Reading the interface between a minibinder and a carrier domain

The target is a carrier domain-containing protein from Amycolatopsis, and the sequence used here may represent just one domain of it. The binding site spans helical surface and adjoining loops.

Target sequence: MRDFEIHALIKQLLLADNASVAELEVDGATSLATGGLELTSLELIRLLVGLEESLDIELDDEMIMNSHFGTVDDVVELVGRGLANSGRELSTTSSS

Starting binder, 91 residues: SYAELYEAIEAIKPRVRRIDRRVKDKKIKEMEANFWLNMIRLAQAEILIGREEAQKLYEEWKKEAKEKPLSAKEVLEELEKIKEEVWRKMQ

On the target, Leu42, Ile45, Val49, Ile64 and Met65 offer nonpolar surface, while Glu52, Glu58, Asp61 and Glu62 supply negative charge. The site also includes Asp17, Arg46 and the stretch from Glu38 to Ser41. The binder meets it mainly with its first and second helices.

Every structure and outcome here is computed, and none comes from a binding measurement. Each design is made from the best one so far, called the parent, and compared with it.

Problem. What happens with methionine in place of Phe35 and glutamine in place of Glu46, both in the binder's second helix?

Solution. The pair is computed to be neutral, so the starting binder remains the parent. Methionine lies against target Ile64 and Met65 as phenylalanine does, and glutamine preserves the hydrogen bond to the backbone of target Ser41. Neither the aromatic ring nor the negative charge appears essential.

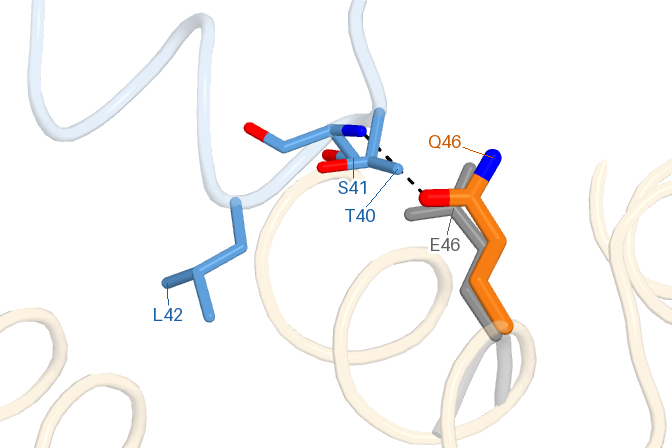
Glutamine in place of binder Glu46 near target Thr40, Ser41 and Leu42, with the old side chain gray, the new one orange and target residues blue. Dashes in these pictures mark polar contacts in a single prediction; the text follows the consensus of the predictions, so the two can differ.

Problem. How does the binder fare with asparagine in place of Glu46?

Solution. The prediction is essentially unchanged, and the parent stays. The shorter side chain only grazes target Thr40 and Ser41 and gives up the hydrogen bond to the latter. The backbone of binder Ala43 gains a hydrogen bond to Ser41, which may compensate.

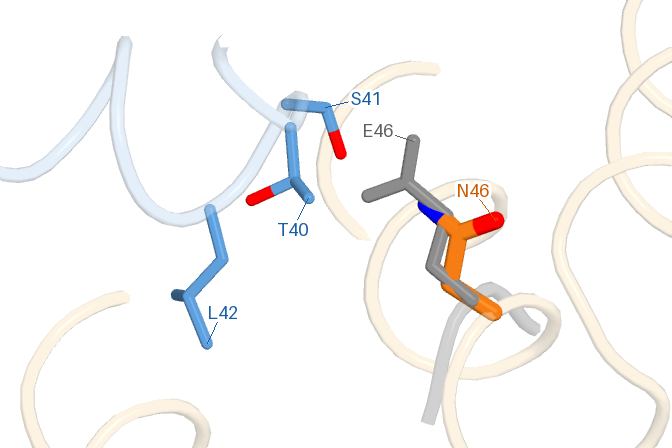
Asparagine in place of binder Glu46, with target Thr40, Ser41 and Leu42.

Problem. What follows from phenylalanine in place of Leu42 in the binder's second helix?

Solution. Neither a gain nor a loss is predicted, and leucine is retained. Both side chains rest against target Ser41, a small polar residue that probably offers a larger ring little extra surface to cover.

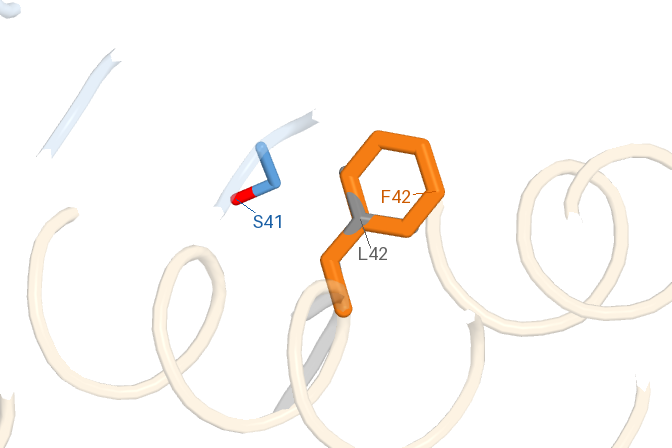
Phenylalanine in place of binder Leu42, beside target Ser41.

Problem. Suppose the binder has asparagine in place of Arg18, in its first helix, and arginine in place of Glu46. What is the result?

Solution. The result is a large predicted loss, and the design is set aside. Arg18 forms salt bridges with target Glu58 and Asp61, whereas asparagine makes no lasting contact. Arginine at position 46 loses the hydrogen bond to target Ser41. Binder Arg22 picks up a bridge to Asp61, apparently without making up the difference. Removing positive charge from an acidic surface is a plausible cause, but either substitution could contribute.

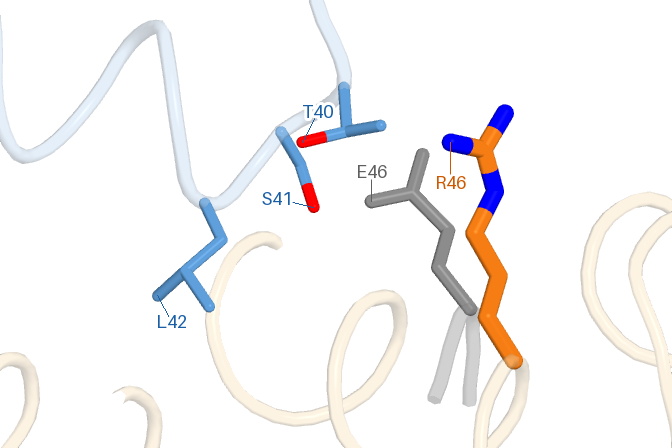
Arginine in place of binder Glu46, with target Thr40, Ser41 and Leu42.

Problem. What do valine in place of Leu42 and isoleucine in place of Ala43 do in the binder's second helix?

Solution. Together they are computed to be unfavorable, and neither is kept. Valine scarcely reaches target Ser41, while isoleucine meets target Ser41 and Leu42, as alanine already does. Nearby, binder Met39 and Glu46 lose their hydrogen bonds to Ser41. Both new side chains branch close to the backbone, which tends to suit helices poorly and may alter how this one sits.

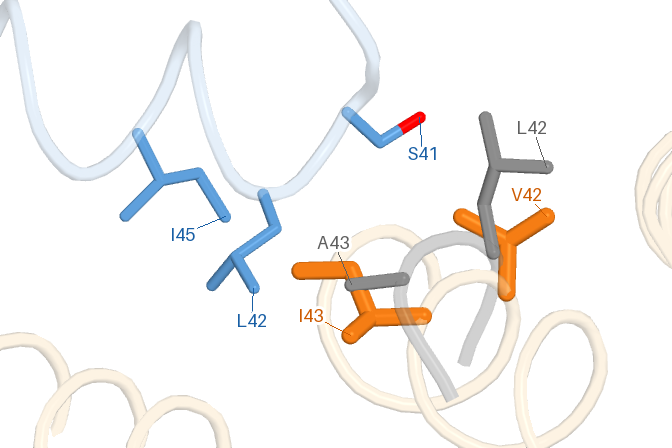
Isoleucine in place of binder Ala43 and valine in place of binder Leu42, with target Ser41, Leu42 and Ile45.

Problem. How does the binder respond to leucine in place of Glu32 and glutamate in place of Leu48, both in its second helix?

Solution. This design brings a predicted gain and becomes the parent, with both substitutions carried forward. Glu32 holds a negative charge close to target Asp61 and Glu62. Leucine keeps the contacts with those residues and with Met65, but carries no charge. Relief of repulsion is the likely explanation, even though binder Arg18 loses its bridge to Asp61. Position 48 has no persistent target contact in either form, but its contribution cannot be separated out.

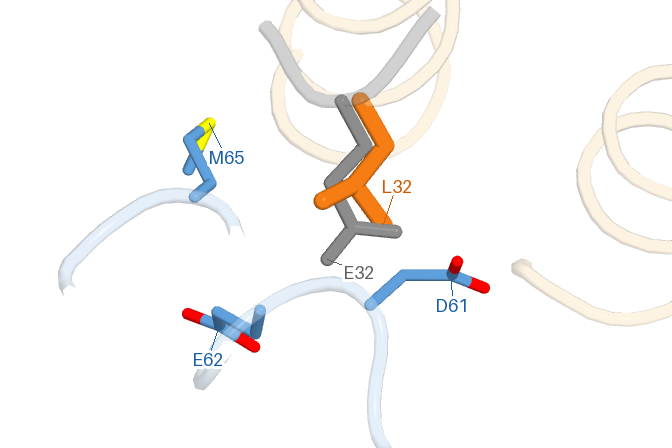
Leucine in place of binder Glu32, with target Asp61, Glu62 and Met65.

Problem. What is the effect of tryptophan in place of Leu5, early in the binder's first helix?

Solution. A loss is predicted, so leucine stays. Tryptophan presses against target Leu42, which leucine only brushes, and binder Arg18 regains its bridge to Asp61. However, binder Glu4 loses its salt bridge to target Arg46. The bulky ring may shift this end of the helix, so closer contact at one position need not help the whole.

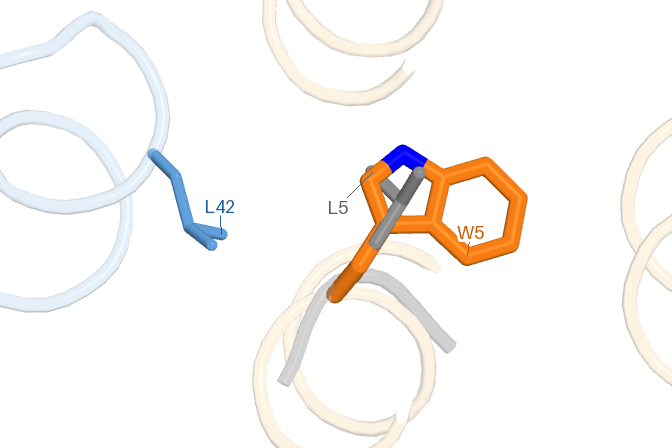
Tryptophan in place of binder Leu5, beside target Leu42.

Problem. What about valine in place of Ile19, farther along the same binder helix?

Solution. The substitution is computed to be unfavorable and is dropped. Isoleucine leans on target Asp61, while valine, one carbon smaller, hardly meets it. The bridge from binder Arg18 to Asp61 returns here too, which suggests that the close fit of isoleucine matters more than that charge pair.

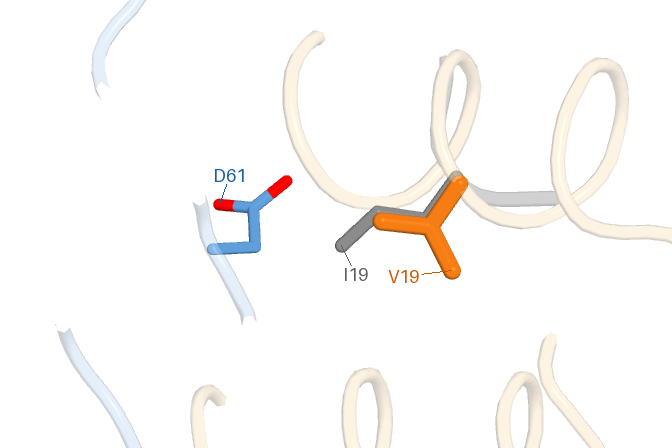
Valine in place of binder Ile19, beside target Asp61.

Problem. How does a design fare with tyrosine in place of Arg15, in the binder's first helix, and histidine in place of Arg51, in its third?

Solution. It is predicted to be about level with the parent, which stays. Tyrosine trades salt bridges with target Glu52 and Asp61 for contact with Val49 and a hydrogen bond to Glu52. Histidine gives up the bridge to target Glu38 and the hydrogen bonds to the backbone of Glu38 and Leu39. Meanwhile, binder Arg18 switches its bridging from Glu58 to Glu52 and Asp61, possibly covering for the missing Arg15.

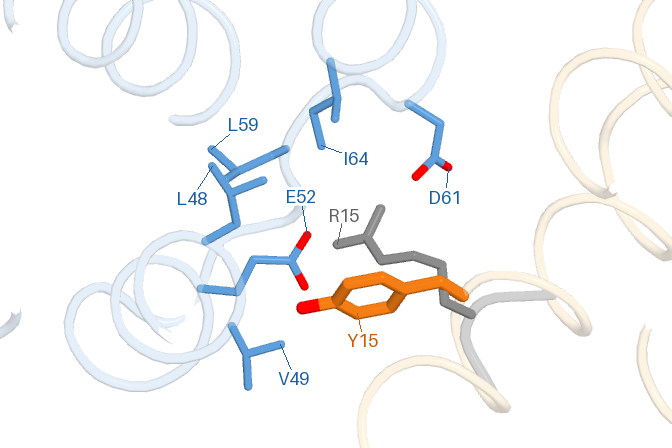
Tyrosine in place of binder Arg15, with target Leu48, Val49, Glu52, Leu59, Asp61 and Ile64.

Problem. What comes of reversing a charge in the binder's first helix, with arginine in place of Glu7?

Solution. The computed effect is negligible, and the parent is retained. The salt bridge to target Arg46 disappears, and the new arginine finds no stable partner on the target. That bridge seems to contribute little, as is common for charge pairs exposed to water.

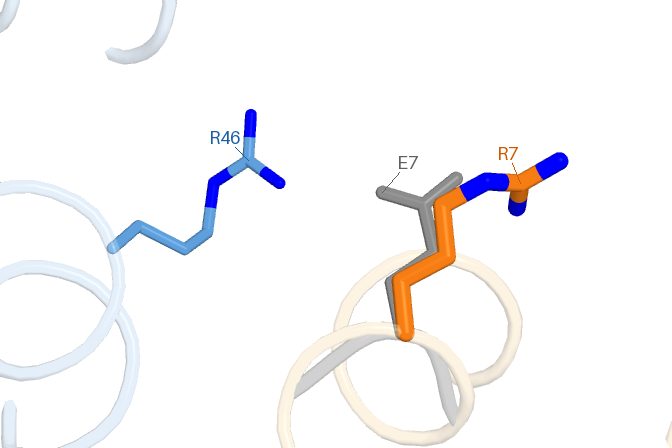
Arginine in place of binder Glu7, with target Arg46.

Problem. One turn earlier in the binder, what does methionine in place of Glu4 do?

Solution. It is computed to be favorable, and this design becomes the parent. Glu4 bridges to target Arg46 but also sits near the negative charge of target Asp17. Methionine nestles against both without that repulsion, and binder Leu5 now settles onto target Leu42. Uncharged contact appears to be worth more here than a salt bridge with a like charge beside it.

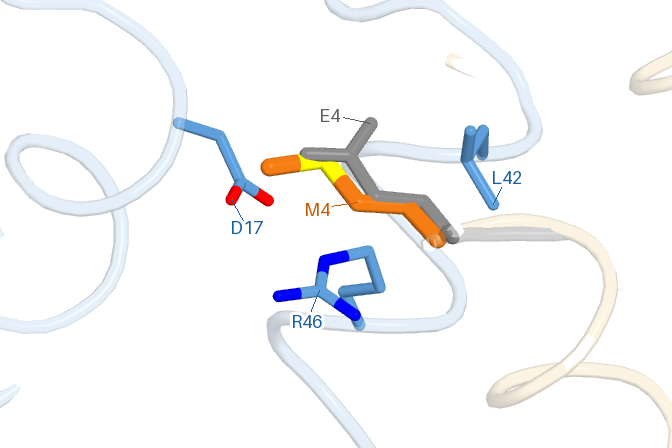
Methionine in place of binder Glu4, with target Asp17, Leu42 and Arg46.

Problem. What results from phenylalanine in place of Ala8, in the binder's first helix, together with glutamine in place of Arg51?

Solution. The predicted loss is large, and both are discarded. Alanine lightly touches target Leu42 and Ile45, whereas phenylalanine lies firmly against them and Arg46. Its binder neighbours lose contacts: Met4 with Asp17, Glu7 with Arg46, and Ala11 with Val49. Glutamine meets target Thr40 but lets go of Glu38 and Leu39. The ring may wedge the first helix away, although the two substitutions are not tested separately.

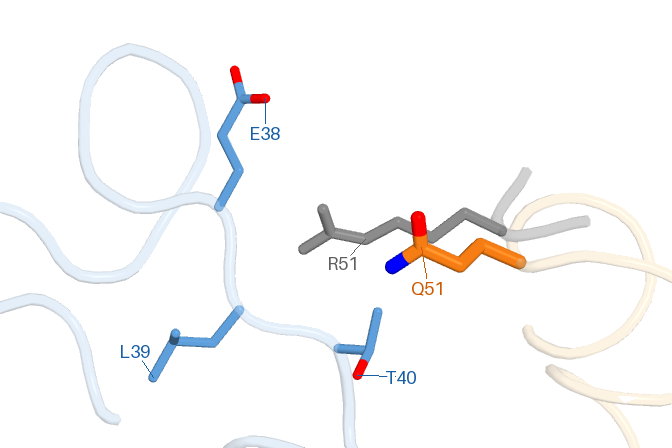
Glutamine in place of binder Arg51, with target Glu38, Leu39 and Thr40.

Problem. How does tyrosine in place of the binder's Met4 compare?

Solution. The two are computed to be about equal, so methionine stays. Tyrosine keeps the contact with target Arg46 and exchanges Asp17 for Leu42. This position seems to accommodate uncharged side chains of different shapes.

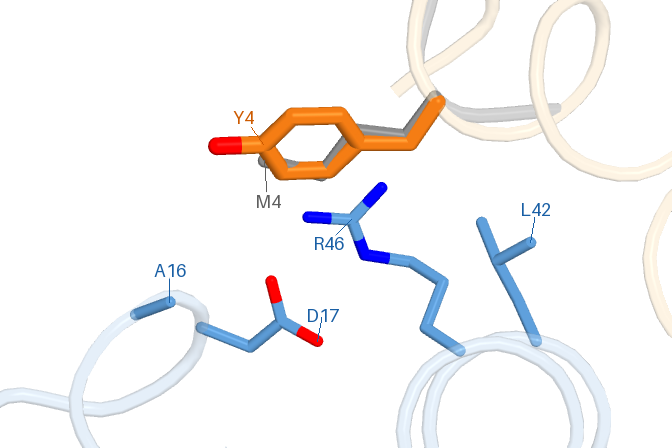
Tyrosine in place of binder Met4, with target Ala16, Asp17, Leu42 and Arg46.

Problem. What happens at the next binder position with aspartate in place of Leu5?

Solution. No appreciable change is predicted, and the parent stands. Aspartate keeps only a faint contact with target Leu42. At target Ser41, a hydrogen bond from binder Glu46 appears as the one from the Met39 backbone goes. Leucine's contact seems dispensable, so the earlier trouble with tryptophan more likely reflects bulk.

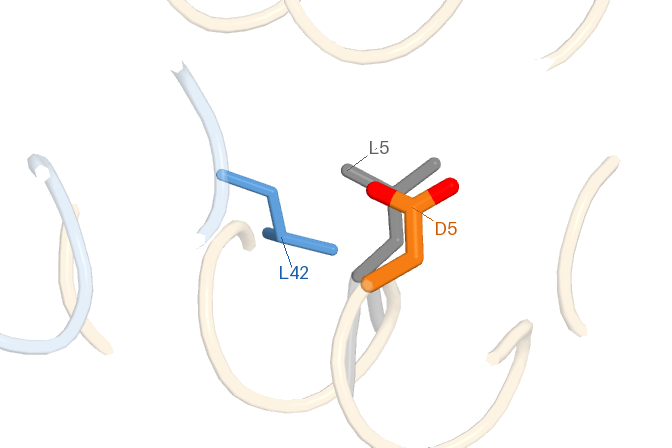
Aspartate in place of binder Leu5, beside target Leu42.

Problem. What is the outcome of tryptophan in place of Ser1, at the binder's amino terminus, and tyrosine in place of Ile40, in its second helix?

Solution. The design is computed to be strongly unfavorable and is not kept. Before and after, position 1 only skims target Leu42 and position 40 only skims Ile45, so their own contacts do not explain the result. Elsewhere, binder Glu46 gains a hydrogen bond to target Ser41 as Met39 loses one, and Glu46 and Arg51 no longer fit closely against Thr40 and Glu38, respectively. An indirect shift is possible.

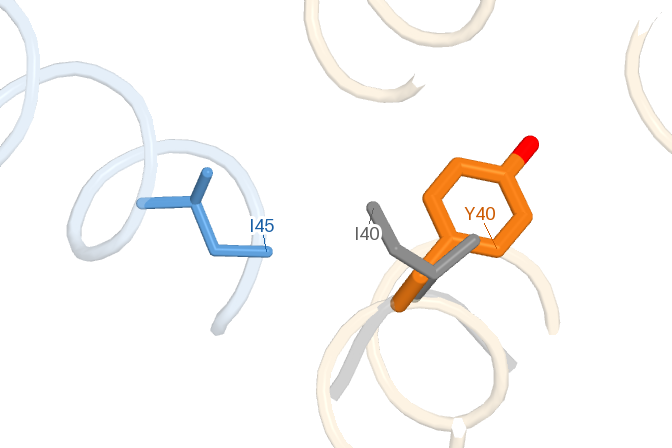
Tyrosine in place of binder Ile40, with target Ile45.

Problem. What does phenylalanine in place of the binder's Met4 bring?

Solution. The prediction is roughly a tie, leaving methionine in the parent. Like tyrosine, phenylalanine rests against target Leu42 and Arg46 instead of Asp17 and Arg46. The similar outcomes suggest that what counts here is a sizeable side chain without glutamate's charge.

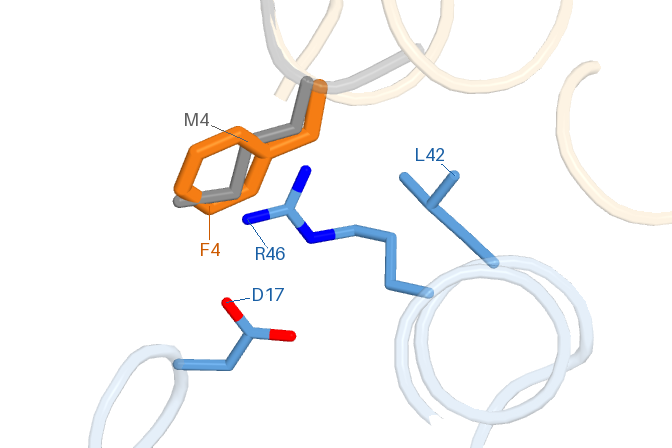
Phenylalanine in place of binder Met4, with target Asp17, Leu42 and Arg46.

Problem. How does the binder fare with arginine in place of Leu32 and arginine in place of Glu46?

Solution. The pair gives a predicted loss, and the parent stays. Arg32 adds a salt bridge to target Glu62 and remains against Asp61 and Met65. Binder Arg46 touches Thr40 but lacks the hydrogen bond to Ser41. Binder Ile19 and Ala43 also lose contact with Asp61 and Ser41, respectively, and Arg51 loses its hydrogen bond to the Glu38 backbone. Both designs with arginine at position 46 lose ground, which casts suspicion on it, though neither isolates it.

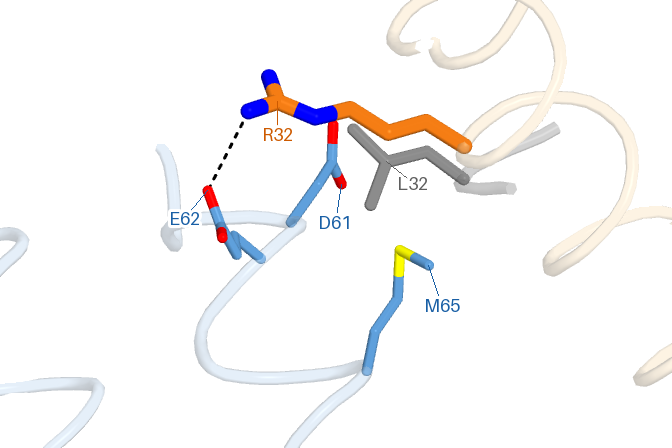
Arginine in place of binder Leu32, with target Asp61, Glu62 and Met65.

The best design overall has methionine in place of Glu4, leucine in place of Glu32 and glutamate in place of Leu48. It shows a large predicted gain over the start, and its interface is modelled with confidence.

Final binder: SYAMLYEAIEAIKPRVRRIDRRVKDKKIKEMLANFWLNMIRLAQAEIEIGREEAQKLYEEWKKEAKEKPLSAKEVLEELEKIKEEVWRKMQ

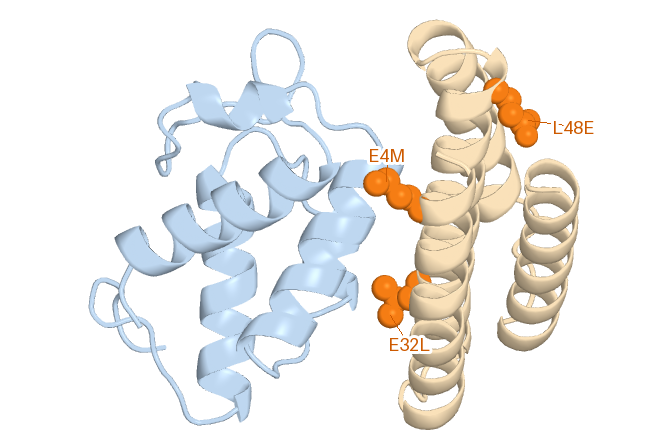
The final complex, with the target pale blue, the binder pale orange and the side chains that differ from the start as orange spheres.

For this target, the predictions favor uncharged, largely nonpolar side chains at binder positions 4 and 32, where glutamate lies close to the target's own acids. Methionine, tyrosine and phenylalanine serve about equally at position 4, and leucine, tested only alongside another substitution, suits position 32. Isoleucine is preferred to valine at position 19. Binder Ala11, Ile12, Met31, Phe35, Trp36 and Met39 cover the target's nonpolar surface, though most are never varied.

Binder Arg15, Arg18 and Arg22 complement target Glu52, Glu58 and Asp61, and the predictions suggest keeping positive charge there, especially at position 18. Near target Ser41, position 46 accepts glutamate, glutamine or asparagine, while the salt bridges from binder Glu7 and Arg51 appear more expendable. The predictions disfavor tryptophan at position 5. With less certainty, because the evidence comes from paired substitutions, they also count against large rings at positions 1, 8 and 40, valine at 42 with isoleucine at 43, and arginine at 46.